Client: My target is a DUF3143 domain-containing protein from Cyanobacteriota: MPLLSPDAPLYNHTLPQIEQWLKDQGCQQDEAQPHCWHVQRPSWQAELSLDVEQITVRYIAASENRQDVQRSFKYSLSREDIEQAVFSGP

My starting design is an 80-residue minibinder: SEELRRMISTLKRIMSFPNGPVKALLDELEELAKESENAEERAAEVKNMRSHVVYFKVDVKLQINRLKHQLAEAEAAENQ

Where do the two meet?

Consultant: Every structure here, and the effect of every sequence change, is computed rather than measured. The binder lays its second helix across the target. At one end, binder Lys47, Asn48, Ser51, His52 and Val54 meet the target loop from Ala32 to His35. In the middle, binder Tyr55 lies against target Leu15, Glu19, Pro34, His35 and Leu50, with hydrogen bonds that include Glu19, Gln29 and Trp37. Binder Lys57, Val58 and Lys61 cover target Val52. Farther along, binder Leu62, Asn65 and Arg66 reach the target's stretch from Tyr11 to Leu15.

Client: What happens in the first trial, with L62R and N65Q in the binder's second helix?

Consultant: Predicted affinity falls, and the variant cannot be placed reliably on the target. In the starting design, Leu62 sits among target Tyr11, Leu15, Ile18 and Tyr75, while Asn65 leans on Tyr11. A charged arginine seems ill suited to that largely hydrophobic patch, though the longer glutamine may share the blame.

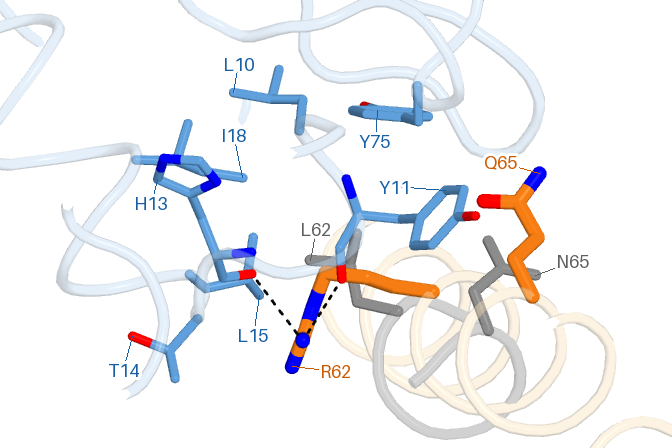
The L62R and N65Q replacements near target Tyr11, Leu15, Ile18 and Tyr75, with old side chains in gray, new ones in orange and target residues in blue. The close-ups each come from a single predicted structure, whose polar contacts are dashed; a bond that most other predictions lack is treated as absent in the text.

Client: What about V54L, in the same helix?

Consultant: It is predicted to boost binding, and it becomes the best design so far. Valine and leucine both rest on target His35. Leucine reaches farther and is more at home in a helix, and either property could help. The gain comes even though binder Ser51 loses its hydrogen bond to the His35 backbone and binder Tyr55 loses touch with target Leu50.

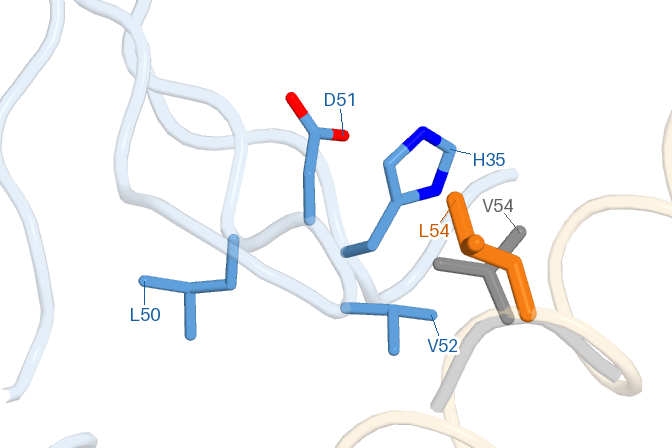
V54L beside target His35, Leu50, Asp51 and Val52.

Client: With Leu54 in place, how do S51G and R66T fare together?

Consultant: The pair is disfavored by the calculation, which settles on no dependable arrangement of the complex. Ser51 ordinarily touches target Gln33 and hydrogen bonds to His35, while Arg66 lies against target Asn12 and bonds to the His13 backbone. Glycine has no hydroxyl and threonine lacks arginine's reach, so both ends of the interface may loosen at once.

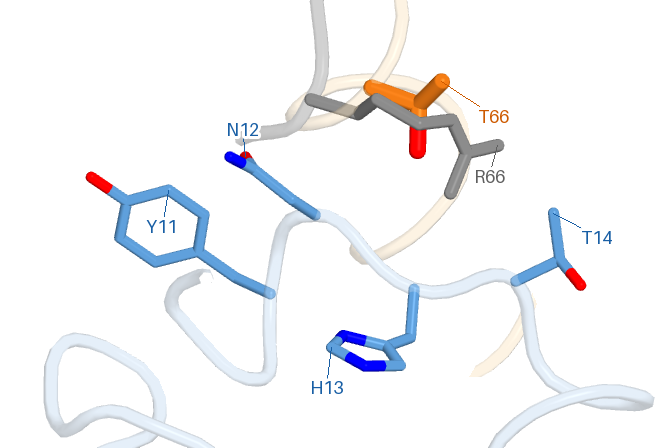
R66T next to target Tyr11, Asn12, His13 and Thr14.

Client: And H69D, farther along that helix?

Consultant: Predicted affinity is essentially unchanged, so it is not kept. His69 rests against target Tyr11, and aspartate holds that contact while adding a hydrogen bond. Binder Arg66 also gains a bond to the Tyr11 backbone, but binder Leu62 slips away from target Ile18, among other small shifts. The gains and losses may cancel.

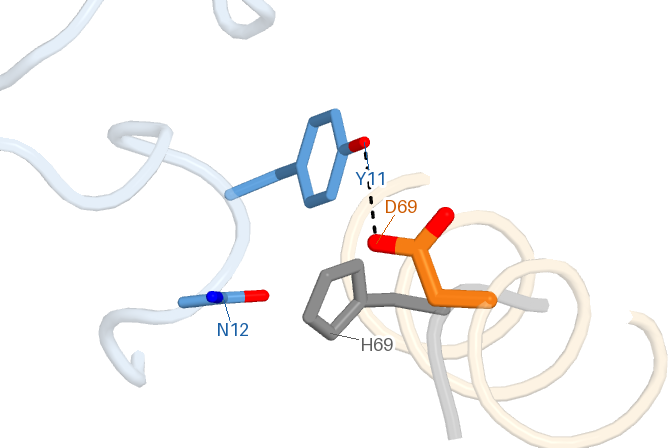
H69D with target Tyr11 and Asn12.

Client: Suppose the trial combines H52W and R66K.

Consultant: That gives a poorer predicted binder. Tryptophan lies on target Pro34 just as histidine does. Lysine keeps the positive charge but only grazes target Tyr11 and Asn12, and the hydrogen bond to the His13 backbone is gone. Arginine's broad guanidinium group may suit this backbone better than a single amine, although the bulky tryptophan could also be responsible.

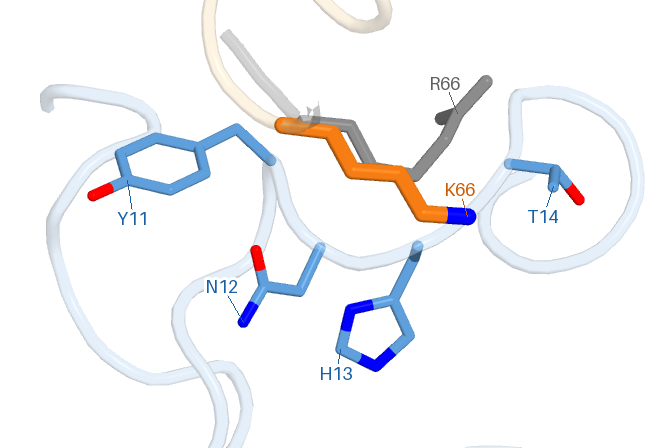
R66K alongside target Tyr11, Asn12, His13 and Thr14.

Client: What does E30H do, over in the first helix?

Consultant: It is expected to reduce affinity. Neither glutamate nor histidine makes lasting contact with the target. Elsewhere, binder Lys57 leaves target Val52 while binder Asn48 and Tyr55 pick up contacts, which offers no clear explanation. An effect on the binder's own fold or charge is possible.

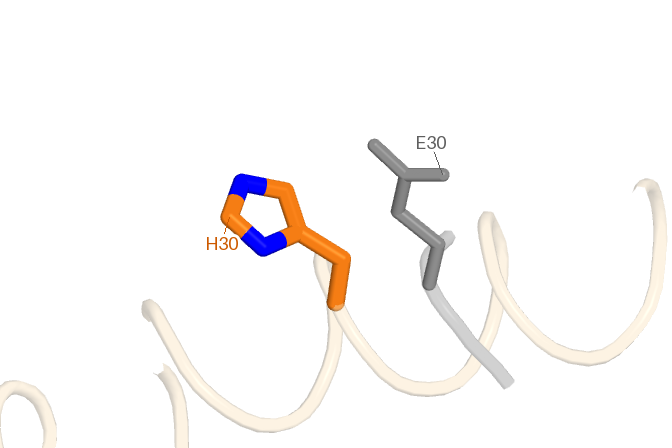
E30H, with no target residue near enough to be drawn.

Client: Back in the second helix, how does Y55M turn out?

Consultant: Predicted affinity drops. Methionine still fits against target Leu15, Pro34 and His35, but it cannot reproduce tyrosine's hydrogen bonds to target Glu19 and Gln29. I infer that this pocket rewards both a nonpolar body and a polar tip, and methionine supplies only the first.

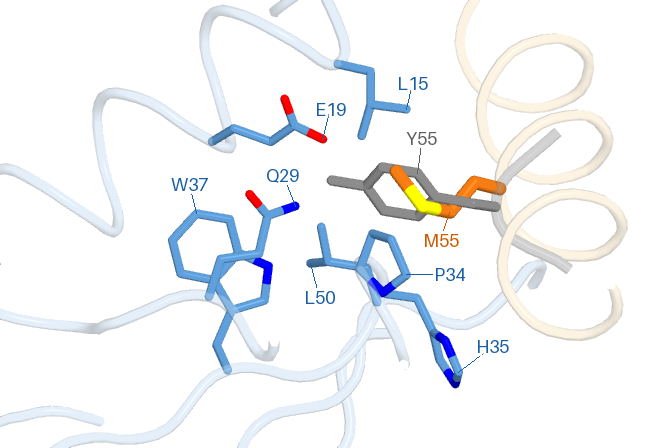
Y55M among target Leu15, Glu19, Gln29, Pro34, His35, Trp37 and Leu50.

Client: What comes of A39P with N48S?

Consultant: This pair is favored by the calculation, and both replacements join Leu54 in the best design so far. Asn48 only brushes target Ala32 and Gln33 in the preceding design, whereas serine nestles against Ala32 and hydrogen bonds to its backbone. A short polar side chain seems to fit close to this loop. Position 39 stays clear of the target, but proline can suit the beginning of a helix, so either replacement may contribute.

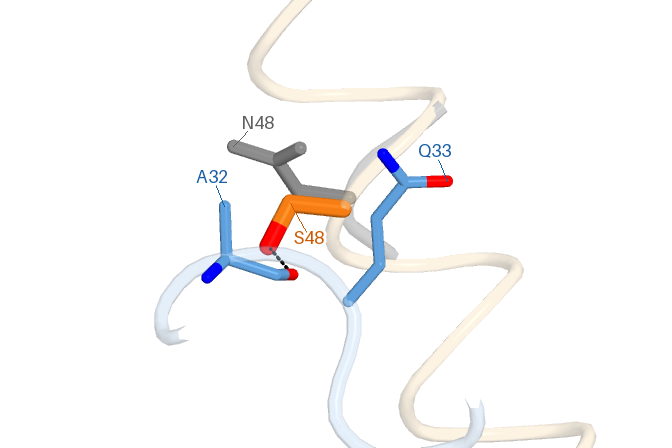
N48S near target Ala32 and Gln33.

Client: From that design, what about K57D and N65K?

Consultant: Together they are predicted to diminish binding. Asp57 still touches target Val52, and Lys65 still touches target Tyr11. The losses appear elsewhere: binder Lys47 leaves target Gln33, Ser51 loses its bond to target His35, and Leu62 leaves target Leu15. Aspartate might be unwelcome near the acidic Asp51 and Glu53 that flank Val52 on the target, but the two effects cannot be separated.

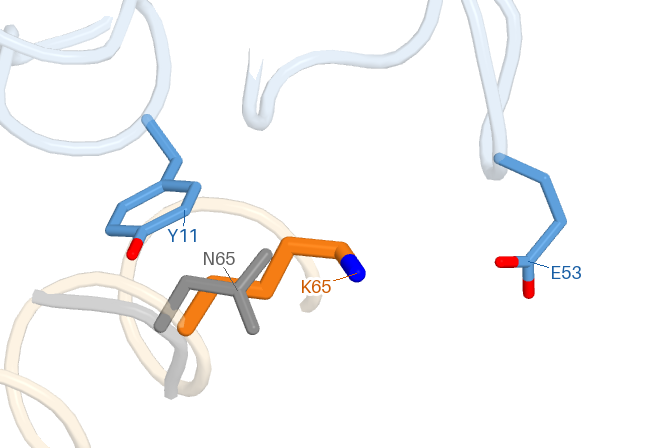
N65K with target Tyr11 and Glu53.

Client: How do S48T and L54K compare with the best design so far?

Consultant: The calculation finds little to choose between them, so Ser48 and Leu54 stay. Threonine gives up serine's hydrogen bond to the backbone of target Ala32 and hardly meets that residue. Lysine keeps the contact with target His35 and adds a salt bridge to target Asp51. One change may offset the other, or both may matter little.

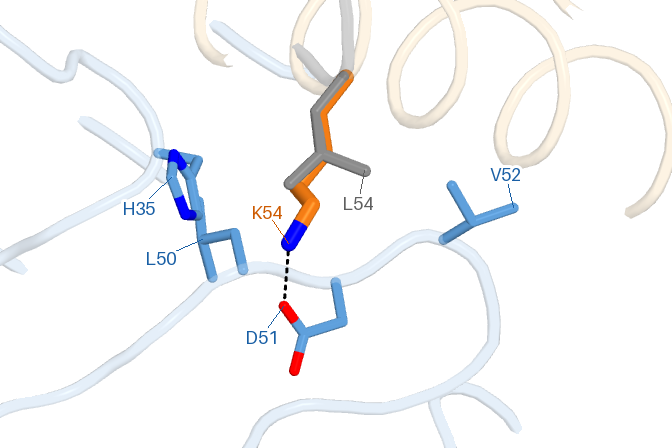
L54K beside target His35, Leu50, Asp51 and Val52.

Client: And if H52M accompanies R66T?

Consultant: Predicted affinity holds about level, and neither is adopted. Methionine takes over histidine's contact with target Pro34. Threonine loses arginine's bond to the backbone of target His13 and only skims the stretch from Tyr11 to Thr14. So Arg66 is not indispensable in this setting, though methionine could be hiding a cost. This also casts some suspicion on the glycine in the earlier pairing of S51G with R66T.

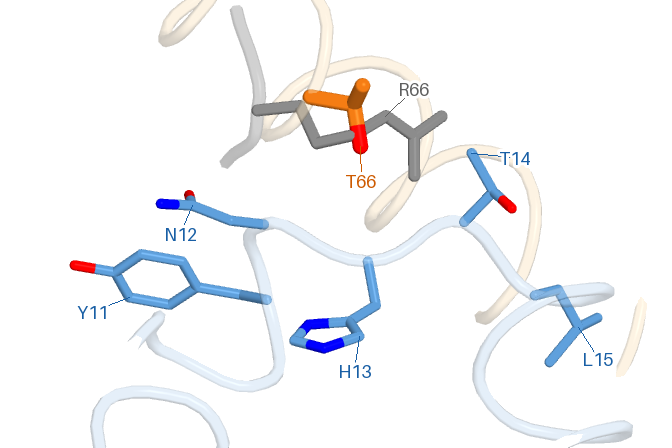
R66T facing target Tyr11, Asn12, His13, Thr14 and Leu15.

Client: What if H69D is tried again, now with Pro39 and Ser48 present?

Consultant: Here it is expected to enhance affinity, and it is carried forward. His69 in this design touches target Asn12, while aspartate rests on target Tyr11 and hydrogen bonds to it. Binder Arg66 also closes onto Tyr11 and bonds to its backbone, as Leu62 parts from target Ile18. These contacts closely resemble those of the earlier, neutral trial, so they do not explain the difference. The value of a replacement can depend on the rest of the sequence.

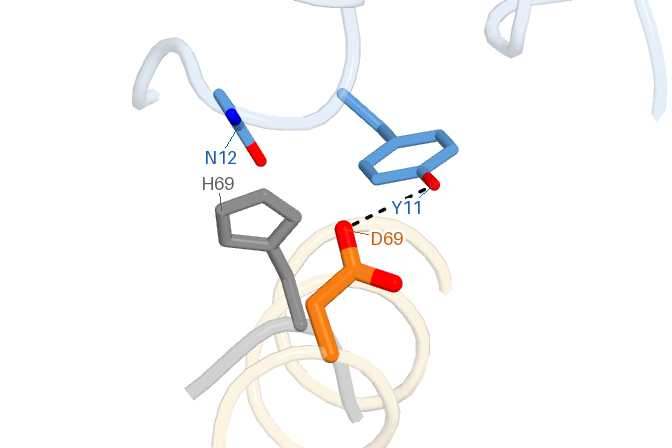
H69D next to target Tyr11 and Asn12.

Client: What is the prediction for S51F with K57I?

Consultant: Predicted affinity falls sharply. Phenylalanine touches target Gln33 and His35 but cannot make serine's hydrogen bond to His35. Binder Lys47 and Ser48 lose their hold on the same loop, which suggests that the large ring pushes it away. Isoleucine keeps the contact with target Val52, so position 51 is the likelier cause, though it is not tested alone.

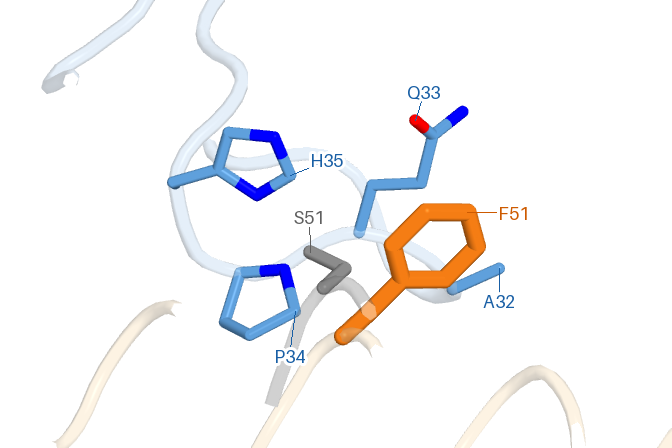
S51F against target Ala32, Gln33, Pro34 and His35.

Client: How about S51T together with R66E?

Consultant: This is a far poorer predicted binder, with no trustworthy placement on the target. Threonine retains a hydroxyl, but its extra methyl group may crowd the spot where Ser51 meets target Gln33 and His35. Glutamate reverses the charge at position 66 and cannot donate the hydrogen bonds that arginine makes to the backbone of target Tyr11 and His13.

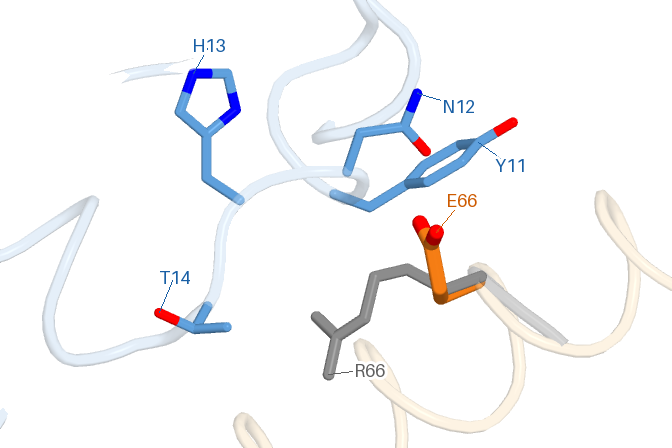
R66E near target Tyr11, Asn12, His13 and Thr14, with the variant laid onto the earlier design's pose.

Client: And S51G with R66E?

Consultant: The calculation disfavors that too, though less severely. Gly51 makes only glancing contact with target Gln33, Pro34 and His35, and Glu66 does the same with target Tyr11 and Asn12. The hydrogen bonds from both positions disappear. Since this variant differs from the previous one only at position 51, it suggests that extra bulk there costs more than a missing side chain, at least alongside Glu66.

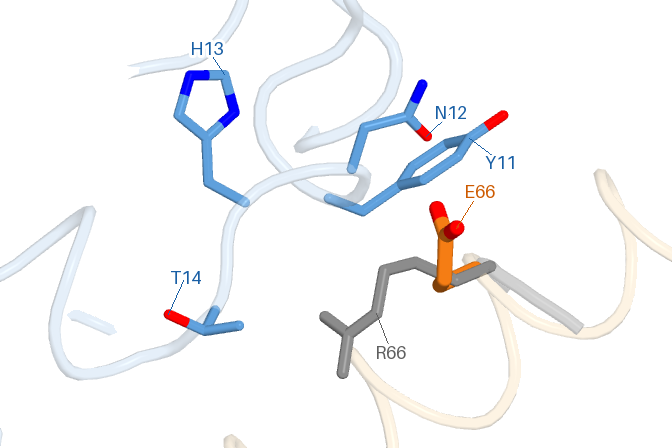
R66E beside target Tyr11, Asn12, His13 and Thr14.

Client: What happens with A43L and K57M?

Consultant: Predicted affinity rises, and both enter the best design so far. Methionine lies on target Val52 as lysine does, and an uncharged, flexible chain may be a better partner for valine. Position 43 does not engage the target with either side chain, so any help from leucine would presumably come through the binder's own structure. The contacts do not show which replacement matters more.

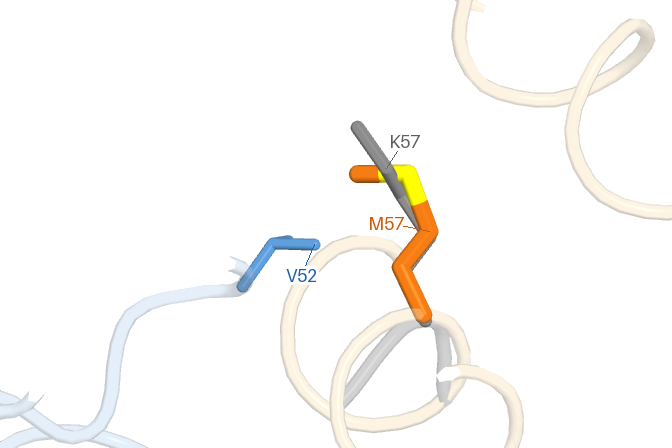
K57M with target Val52.

Client: What does R66E do by itself in that design?

Consultant: Alone, it is predicted to diminish binding. Glutamate forms a hydrogen bond to target Asn12, and binder Asp69 gains one too. However, arginine's bonds to the backbone of target Tyr11 and His13 are lost, along with its snug fit against Tyr11 and Asn12. Since threonine was tolerated in one pairing, the cost may also reflect the negative charge, placed a helical turn from the binder's own Asp69.

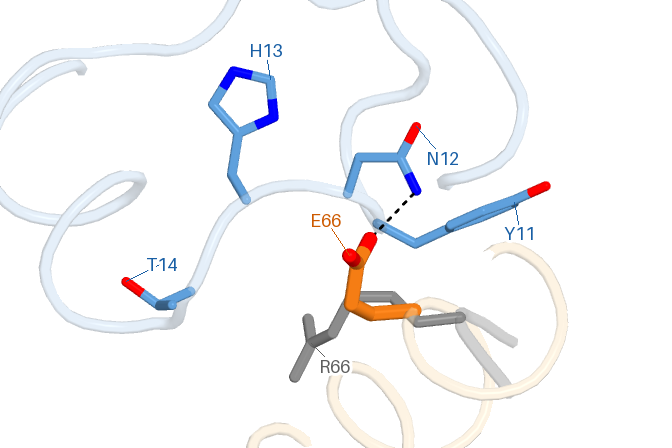
R66E among target Tyr11, Asn12, His13 and Thr14.

Client: How does Y55V fare?

Consultant: It is expected to reduce affinity greatly. Valine still touches target Pro34 and His35, but it falls short of Leu15 and Glu19 and makes no hydrogen bond to Glu19 or Gln29. Binder Ser48 also loses its close fit against target Ala32. Methionine, which still reached Leu15, cost less in an earlier design, so both filling the pocket and bonding within it appear to count.

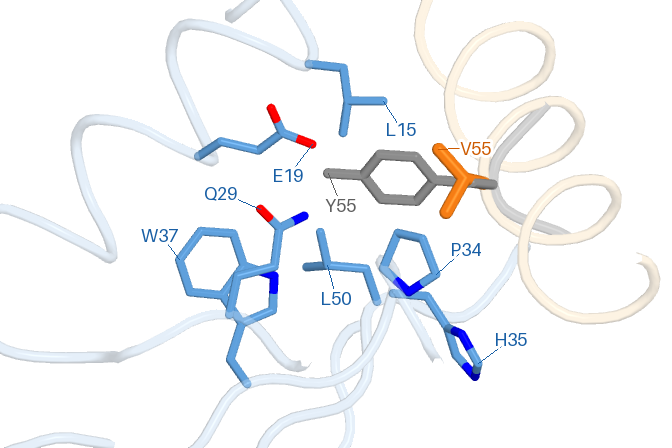
Y55V surrounded by target Leu15, Glu19, Gln29, Pro34, His35, Trp37 and Leu50.

Client: What about N19S in the binder's first helix, with E40K in the second?

Consultant: They leave predicted affinity much where it is and are not kept. Neither position has a persistent contact with the target before or after, which is consistent with the lack of effect.

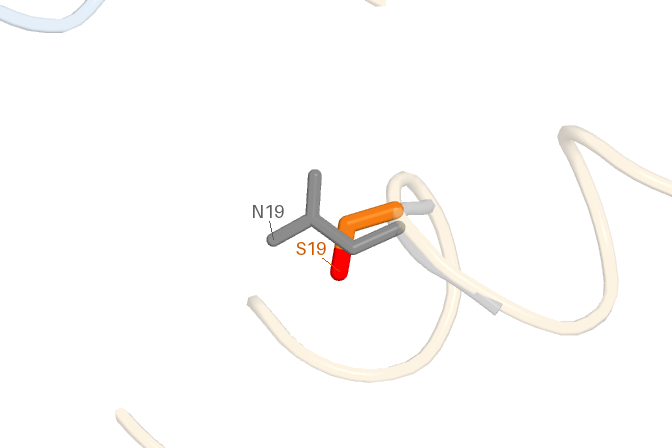
N19S, with no target residue close enough to be shown.

Client: Which design comes out best overall?

Consultant: The one carrying A39P, A43L, N48S, V54L, K57M and H69D. It is a far better predicted binder than the starting design, and its interface is modelled with confidence. Its sequence is: SEELRRMISTLKRIMSFPNGPVKALLDELEELAKESENPEERLAEVKSMRSHVLYFMVDVKLQINRLKDQLAEAEAAENQ

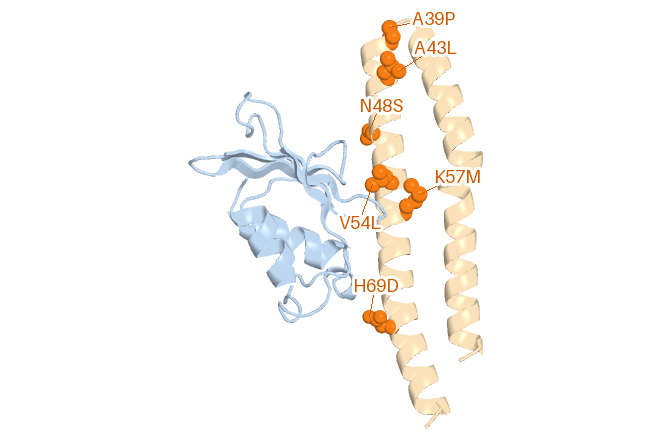
The whole final complex, with the target in pale blue, the binder in pale orange and side chains that differ from the start as orange spheres.

Client: So what does this target want from a binder?

Consultant: The predictions favor a helix anchored by Tyr55, which fills the space between target Leu15, Pro34 and His35 and hydrogen bonds to Glu19 and Gln29. Toward the target loop from Ala32 to His35, they favor small serines at binder positions 48 and 51, although both are judged only in paired replacements. Leucine is preferred over valine at position 54, with lysine a possible alternative.

Over target Val52, the favored design places Met57 and Val58, with Lys61 forming a salt bridge to target Glu53, though positions 58 and 61 are never varied. At the other end it keeps hydrophobic Leu62 against target Tyr11, Leu15 and Tyr75. Arg66 bonds to the backbone of target Tyr11 and His13, and Asp69 bonds to Tyr11, with a predicted benefit that depends on the surrounding sequence.

The calculations argue most directly against smaller, nonpolar side chains at position 55 and glutamate at 66. With less certainty, they also warn against glycine or added bulk at 51, aspartate at 57 and arginine at 62. Positions away from the target deserve care as well, since E30H lowers predicted affinity without any steady contact.